Student: How does a binder grip a site made mostly of flexible, oily side chains, many of them on a loop? The target is a cyclase from Actinomycetota, possibly just one domain of it.

Target sequence: MADQTESSIIIEATPAEVMAVVADLKNYPSWASAIKRVEIDESDKSGRPLRVTISIDAGAMRDTVSLAYDWSGSPDVVSWSLEDAKMLTAMDGAYEVREHPEGAEVSYRLTVDLSMPMLSMIKRKAEKDVVDSALKQLKKFVEEQ

Starting 71-residue minibinder: QFFFVYYLIKKAKKLLKKLGPKYYPEVRSLVFDALKDYYGNEDDPNYFNADEIDEIADELMEKVIKEIKNE

The predicted pose of the binder on its target:
Amino acid sequence: MADQTESSIIIEATPAEVMAVVADLKNYPSWASAIKRVEIDESDKSGRPLRVTISIDAGAMRDTVSLAYDWSGSPDVVSWSLEDAKMLTAMDGAYEVREHPEGAEVSYRLTVDLSMPMLSMIKRKAEKDVVDSALKQLKKFVEEQ
Amino acid sequence: QFFFVYYLIKKAKKLLKKLGPKYYPEVRSLVFDALKDYYGNEDDPNYFNADEIDEIADELMEKVIKEIKNE
Repeated sequence: MADQTESSIIIEATPAEVMAVVADLKNYPSWASAIKRVEIDESDKSGRPLRVTISIDAGAMRDTVSLAYDWSGSPDVVSWSLEDAKMLTAMDGAYEVREHPEGAEVSYRLTVDLSMPMLSMIKRKAEKDVVDSALKQLKKFVEEQ
Repeated sequence: QFFFVYYLIKKAKKLLKKLGPKYYPEVRSLVFDALKDYYGNEDDPNYFNADEIDEIADELMEKVIKEIKNE
């Protein structure tokens, strides 16, 4: 597994409530500012997304990507990897949700690569900014439900 | 902005090849100045401070040198 940028946040909600929001990919554009459009291309038998097409505009990154989702770690973990993109060559990520006395501890891990040279500090900052923004927005959305 | 780094590497490589290895400090200084101009605005979400820009310049010049040696 490639090195990943990771952050965590405490969300004042149950792990199940947080994971329900994380699993609702169709609704991401309503709370995740970097996610502009989501299309569910394939779902498993229980209705969980397996393949999705996402339009991303995260300032530093603008692309339309196809992701494959892995639910084998459910309900604690959901992960994804890149199947197709215009500029990205890798986009591997995961949400992990754990019990915490104040609610849930939510971790977000992310690795991205481009088809062109990337300097490590610039790459890490771009990944960190995406991860931190997503966690902050998730917290706000979940807690304001 | 990833395109900026890509083009800066290519420009630095061309310049260092033209001038020769004794001009490494001058080329690095130009790279640093370009990085500071692009990333050094505190009001920009892509801001890097001078110490961070120094590290970025070092890594960029390492890639330039590697590319020249591998040609």

Tutor: Such a surface offers few side-chain hydrogen bonds, so much depends on matching its shape. The site centres on the target's Met116, Pro117, Met118 and Leu119, continuing into a helix bearing Ser120, Met121, Ile122 and Lys125. All the structures and outcomes we discuss are computed predictions, plausible but unverified by measurement.

Student: The binder's Ile56, in helix 3, touches target Met121 and Ile122. Can the I56M candidate out-bind the starting design?

Tutor: Yes, it is predicted to, and it becomes the reference, the design on which further mutations are made. Met56 keeps both contacts and adds target Leu119, while binder Ile9 gains target Pro117. The longer, unbranched side chain probably reaches further across this hydrophobic patch.

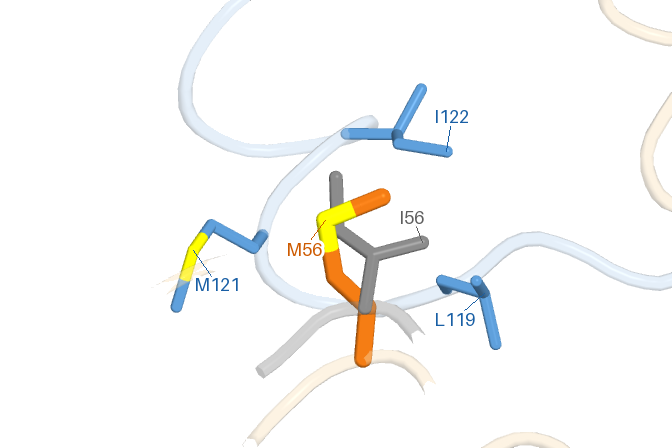
I56M beside target Leu119, Met121 and Ile122, with the old side chain gray, the new one orange and target residues blue. Throughout, dashed lines are the polar contacts of just the one model drawn; the description keeps to bonds found in a majority of the models.

Student: Binder Phe48 meets target Met121, Ile122 and Lys125. Binder Glu55 touches target Met121, and binder Glu59 and Lys63 touch target Leu119, with Glu59 also hydrogen-bonding to target Ser120. Tell me if F48M+E55D+E59W+K63H compromises binding.

Tutor: Yes, predicted binding is severely compromised, and the reference stays. No reliable bound arrangement emerges. Losing the aromatic ring or the glutamate's hydrogen bonds could be responsible, but the effects cannot be separated.

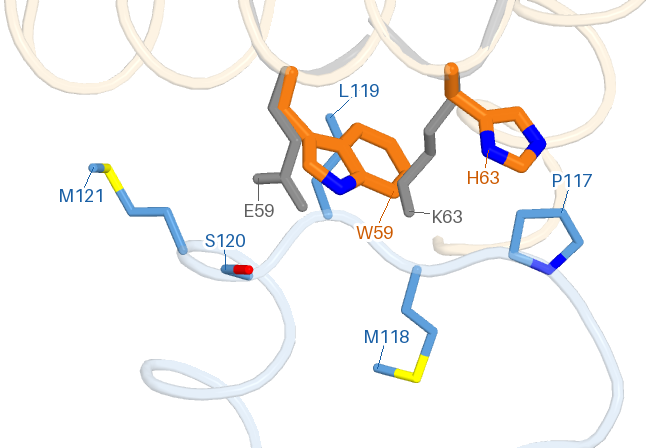
E59W and K63H overlaid on the reference pose, near target Pro117 through Met121.

Student: Binder Lys66, in helix 3, has no lasting contact with the target. Is K66E expected to increase affinity?

Tutor: No; essentially no change is expected, so Lys66 stays. The glutamate finds no partner either, which probably explains why reversing the charge matters so little.

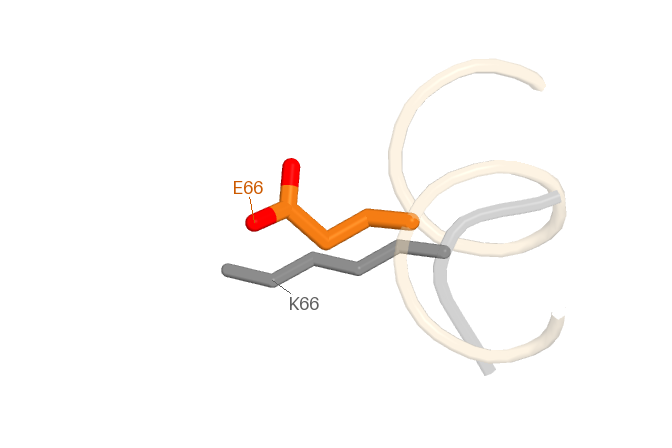
K66E, with no target residue near enough to draw.

Student: Binder Phe2, in helix 1, rests against target Met61, Leu114 and Met118. Would you call the F2I candidate a stronger or weaker binder?

Tutor: Neither; it is modelled as comparable, and Phe2 is retained. Ile2 keeps target Leu114 and trades the others for Met87 and Met116. One set of hydrophobic contacts seems to substitute for another.

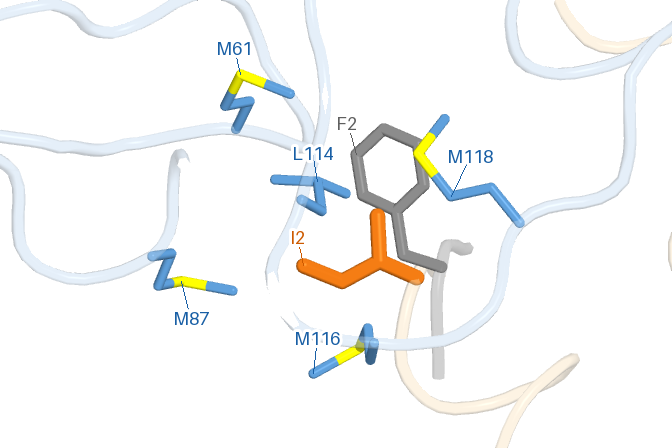
F2I among target Met61, Met87, Leu114, Met116 and Met118.

Student: Tyr47, in a binder loop, grazes target Lys125, while binder Lys63 lies against target Leu119. Determine whether binding rises after Y47A+K63G.

Tutor: No, predicted binding falls, and the pair is dropped. Neither new residue holds a contact. Binder Pro45 also loses its backbone hydrogen bond to target Lys125, and binder Tyr6 and Glu59 lose packing against target Pro117 and Ser120, respectively. Trimming these side chains may loosen their surroundings, and glycine tends to destabilize helices.

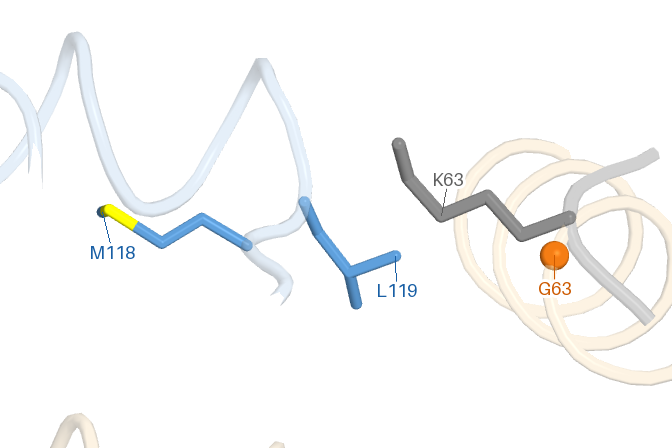
K63G near target Met118 and Leu119.

Student: Binder Lys10 in helix 1 and Glu67 in helix 3 both lack stable target contacts. Can K10M+E67M out-bind the reference?

Tutor: Yes, in the prediction it can, and it becomes the new reference. Both methionines brush target Pro117, and binder Val5 and Lys63 gain contacts with target Met118. They may extend the hydrophobic rim around the target's loop, though neither can be credited alone.

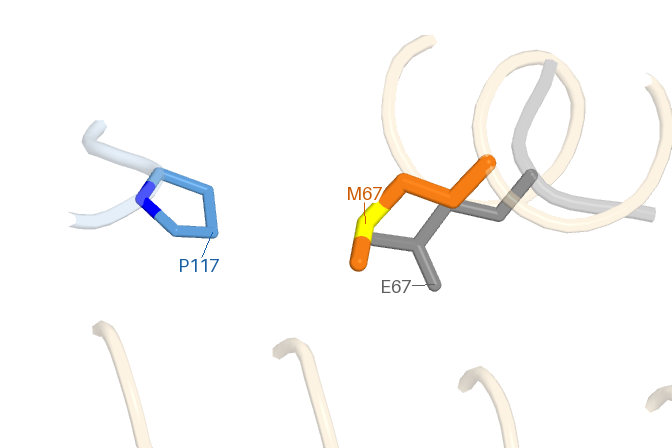
E67M beside target Pro117.

Student: Binder Ile9 touches target Pro117, and binder Leu60 touches target Leu119. The binder's Phe48 leans on the target helix, where its Glu59 bonds to target Ser120. Tell me if I9M+F48V+E59D+L60I compromises binding.

Tutor: Yes, the computed loss is large, so none is kept. The candidate cannot be placed with confidence. These mutations look mild, but valine covers less surface than phenylalanine, and aspartate may be too short to preserve the hydrogen bonds.

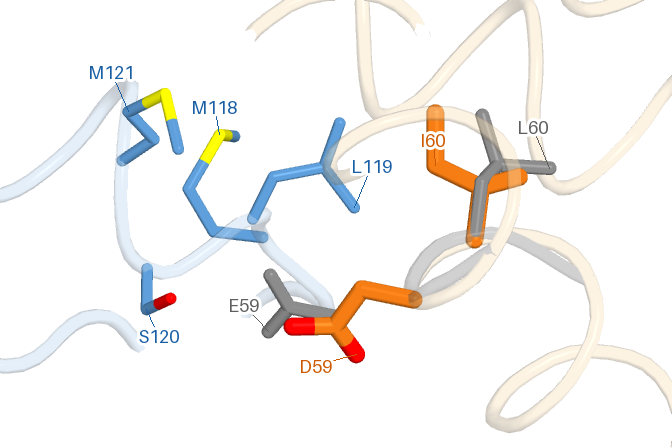
E59D and L60I overlaid on the reference pose, near target Met118 through Met121.

Student: Binder Met56 spans target Leu119, Met121 and Ile122, and binder Met67 skims target Pro117. The binder's Glu26 and Asn49 have no regular partners on the target. Is E26K+N49T+M56I+M67E expected to increase affinity?

Tutor: No; a large decrease is expected, and the reference stands. Ile56 loses target Leu119, and the other new residues make no lasting contact. Binder Phe2, Val5 and Ile9 lose target Ile122, Met118 and Pro117, respectively. Undoing earlier methionine mutations is the likeliest cause.

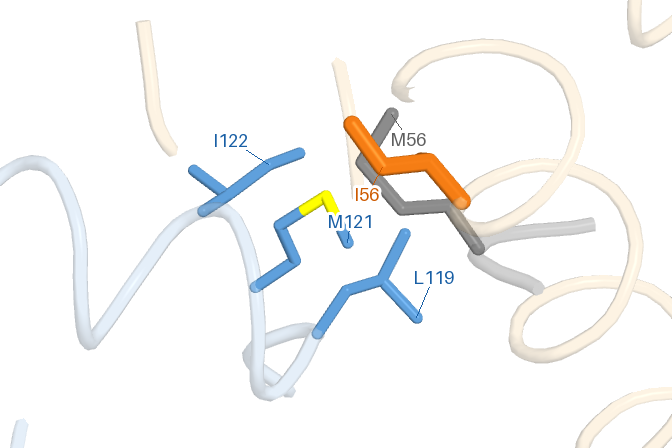
M56I beside target Leu119, Met121 and Ile122.

Student: Binder Tyr39, in helix 2, touches target Ile122, whereas binder Gln1, Asp33 and Asn41 make no persistent contact. Would Q1M+D33N+Y39F+N41D give a stronger or weaker binder?

Tutor: Stronger, by prediction, and all four mutations enter the reference. Met1 now lies against target Ile122, Lys125 and Ala126. Phe39 keeps target Ile122, while Asn33 and Asp41 remain unengaged. The added packing at the binder's N-terminus is a plausible explanation, although this candidate does not isolate it.

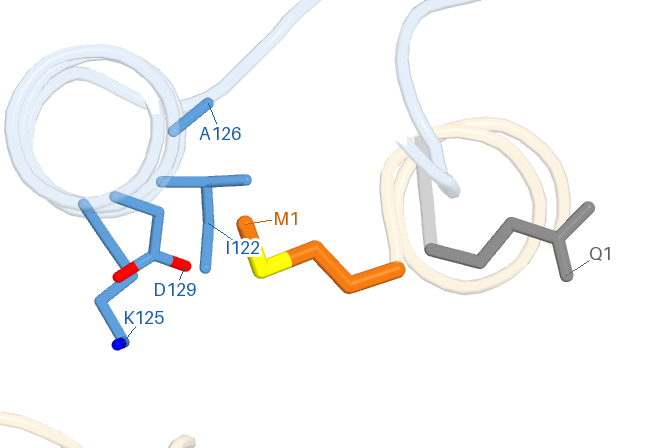
Q1M near target Ile122, Lys125, Ala126 and Asp129.

Student: In helix 1, binder Val5 meets target Met118, Leu119 and Ile122, and binder Tyr6 meets target Met116 and Pro117. Determine whether binding rises after V5L+Y6W.

Tutor: No, modelled binding falls sharply, and both are discarded. Leu5 retains only target Ile122, and Trp6 just grazes target Pro117. Binder Met1 and Phe2 lose contacts too, suggesting that the extra bulk displaces this end of the helix.

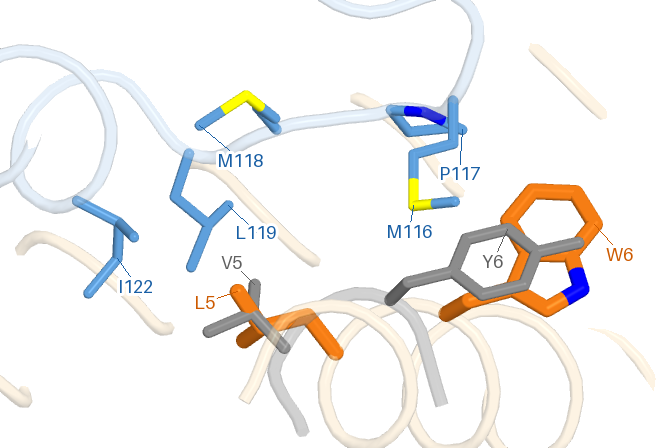
V5L and Y6W against target Met116 through Leu119 and Ile122.

Student: Binder Phe2 now reaches target Ala60, Met61, Met87, Leu114, Met118, Ile122 and Ala126. Can F2L out-bind the reference?

Tutor: No, the prediction is a tie, so Phe2 remains. Leu2 keeps only target Met61 and Met118, while binder Phe3 picks up target Ala60. That may partly compensate, but fewer contacts evidently need not mean weaker predicted binding.

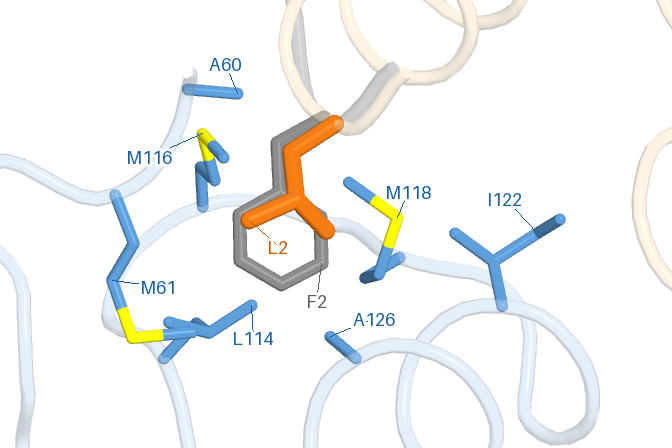
F2L with target residues including Ala60, Met61, Leu114 and Met118.

Student: Binder Met56 still bridges target Leu119, Met121 and Ile122. Tell me if M56I alone compromises binding.

Tutor: Yes, predicted binding suffers greatly, and Met56 stays. Ile56 holds only target Met121, and binder Met1 loses target Lys125. This isolates the importance of position 56. Isoleucine is similarly hydrophobic, so methionine's advantage probably comes from reach and shape.

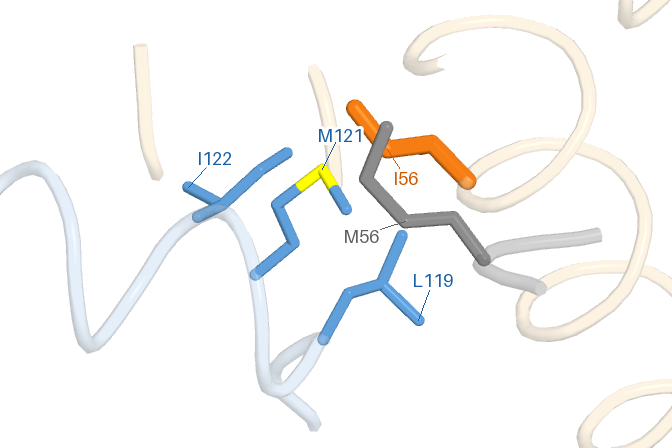
M56I with target Leu119, Met121 and Ile122.

Student: Binder Val5 and Tyr6 line the target's loop, while binder Glu55 and Glu59 engage target Met121 and Ser120, respectively. Is V5Y+Y6F+E55W+E59Q expected to increase affinity?

Tutor: No; a steep decrease is expected, leaving the reference unchanged. There is no dependable structure from which to read contacts. Crowding at position 5 would fit the earlier candidate containing V5L, but neither candidate changes that position alone.

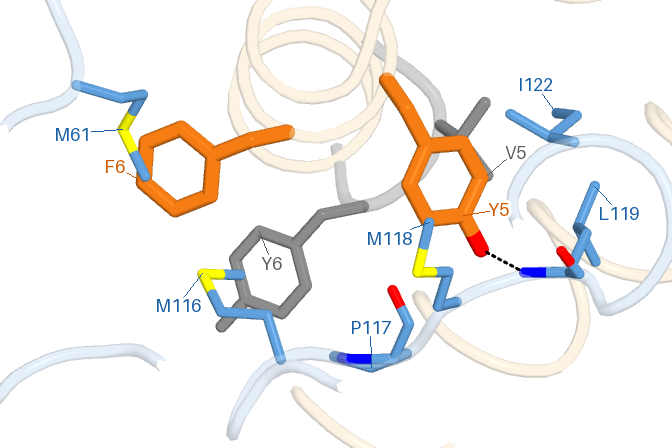
V5Y and Y6F near target Met61, Met116 through Leu119, and Ile122.

Student: Binder Phe2 sits in the hydrophobic cluster around target Met61, Leu114 and Met118. With F2M, would you call the result stronger or weaker?

Tutor: Much weaker, as modelled, so it is not adopted. Its placement is too uncertain for contacts to explain why. Since isoleucine and leucine are tolerated, aromaticity alone cannot be the answer. Perhaps this position needs the firmer shape of a ring or branched side chain.

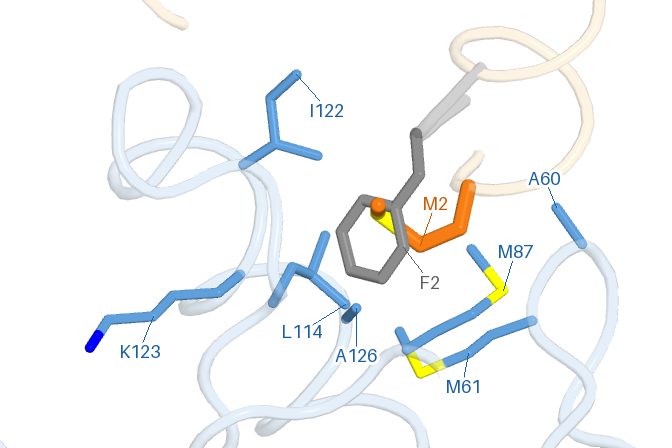
F2M with target residues including Met61, Met87, Leu114 and Ile122.

Student: Binder Phe39 and Phe48 both touch target Ile122, and binder Phe48, Glu52 and Glu55 surround target Met121. Determine whether binding rises after F39V+F48I+E52N+E55R.

Tutor: No, computed binding falls a long way, and the reference is retained. No trustworthy complex is predicted. Shrinking both aromatic residues may remove cover from the target helix, although the altered charges could also contribute.

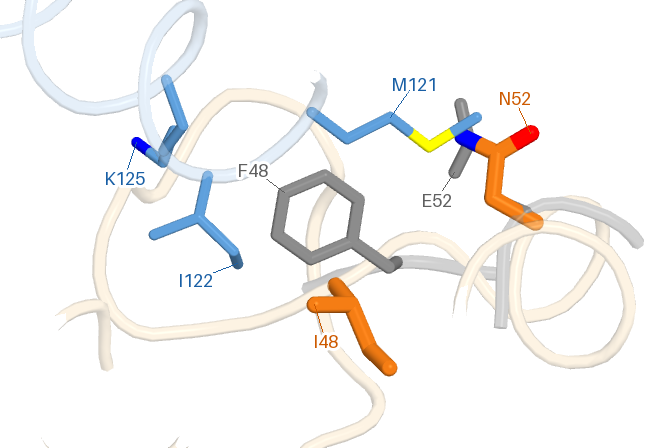
F48I and E52N overlaid on the reference pose, near target Met121, Ile122 and Lys125.

Student: Binder Met1 contacts target Ile122, Lys125 and Ala126, and binder Met56 contacts target Leu119, Met121 and Ile122. Can M1L+M56F out-bind the reference?

Tutor: No, it is predicted to fall far short, and both methionines stay. Leu1 touches target Ala60 and Ile122. Phe56 keeps the same partners as methionine, but binder Phe48 and Glu52 lose target Met121. The rigid ring may crowd its neighbours, though the change at position 1 could matter as well.

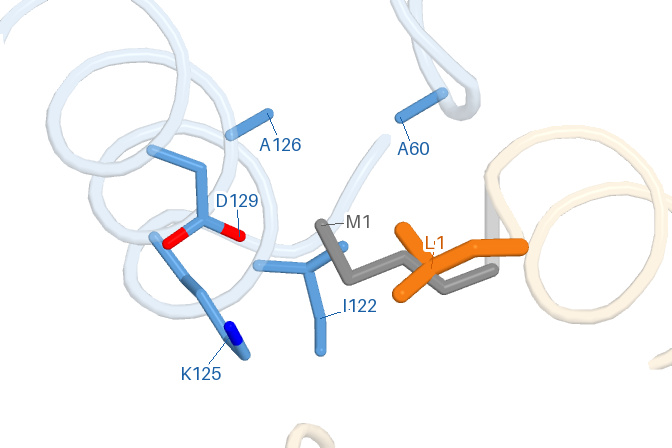
M1L near target Ala60, Ile122, Lys125, Ala126 and Asp129.

Student: Along helix 3, binder Met56, Glu59 and Leu60 gather around target Leu119, and binder Lys63 touches target Met118. Tell me if M56F+E59F+L60V+K63T compromises binding.

Tutor: Yes, heavily, according to the prediction, and nothing carries forward. The bound geometry is unresolved. Phenylalanine cannot reproduce the glutamate's side-chain hydrogen bonds, and reshaping so much of this helix face probably spoils its fit.

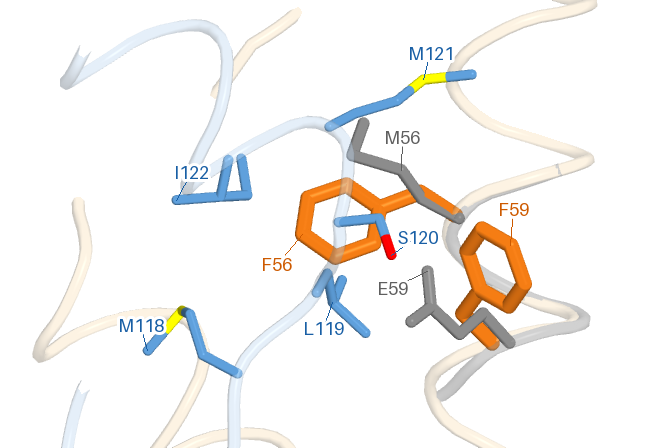
E59F and M56F overlaid on the reference pose, near target Met118 through Ile122.

Student: Binder Phe4, Val27 and Ile65 have no sustained target contacts, while binder Met56 covers target Leu119, Met121 and Ile122. Is F4L+V27I+M56I+I65K expected to increase affinity?

Tutor: No; a large decrease is expected, with no convincing bound structure, so the reference holds. M56I is very damaging alone and could account for this, though the other mutations might also disturb the binder's fold.

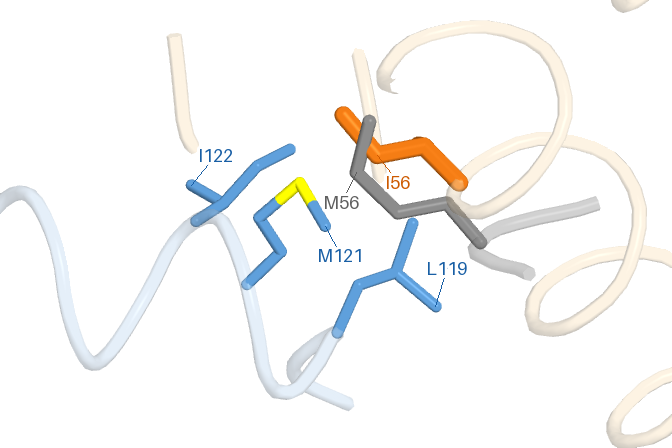
M56I alongside target Leu119, Met121 and Ile122.

Student: Which design comes out best overall?

Tutor: The one carrying Q1M+K10M+D33N+Y39F+N41D+I56M+E67M. It is predicted to bind far better than the start, and its interface is modelled with confidence.

Final sequence: MFFFVYYLIMKAKKLLKKLGPKYYPEVRSLVFNALKDYFGDEDDPNYFNADEIDEMADELMEKVIKMIKNE

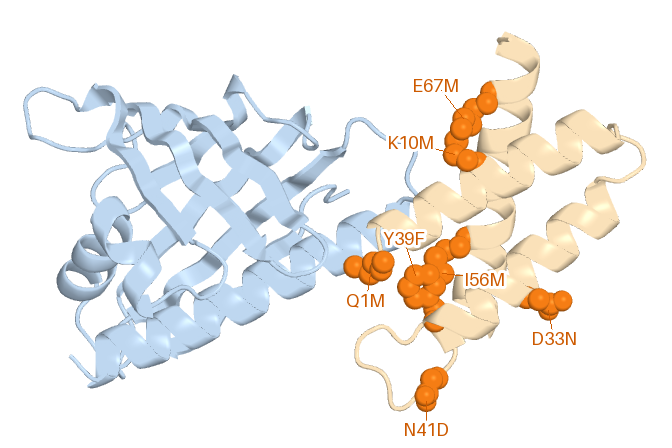
The final complex, with the target pale blue, the binder pale orange and side chains that differ from the start as orange spheres.

Student: So what does this target want from a binder?

Tutor: The predictions favor closely fitted hydrophobic cover over its loop and adjoining helix. The clearest preference is methionine at binder position 56, reaching target Leu119, Met121 and Ile122. At binder position 2, phenylalanine serves, with leucine or isoleucine comparable where tried. Methionines at binder positions 1, 10 and 67 belong to favorable combinations, although their individual contributions are unknown.

The favored binder also keeps compact Val5, aromatic Tyr6, aliphatic Ile9 and Leu60, and the long Lys63 side chain against the target's loop. Its Phe39 and Phe48 rings cover target Ile122, and its Glu52 and Glu55 flank target Met121. Hydrogen bonds run from binder Glu59 to target Ser120 and from the backbone of binder Pro45 to target Lys125.

The predictions argue directly against isoleucine at binder position 56 and methionine at position 2. On evidence from combined mutations only, they also discourage enlarging positions 5 and 6, shrinking Phe48, replacing Glu59, and putting phenylalanine at 56 or glycine at 63. Even on this oily site, the shape of each side chain appears to matter as much as its hydrophobicity.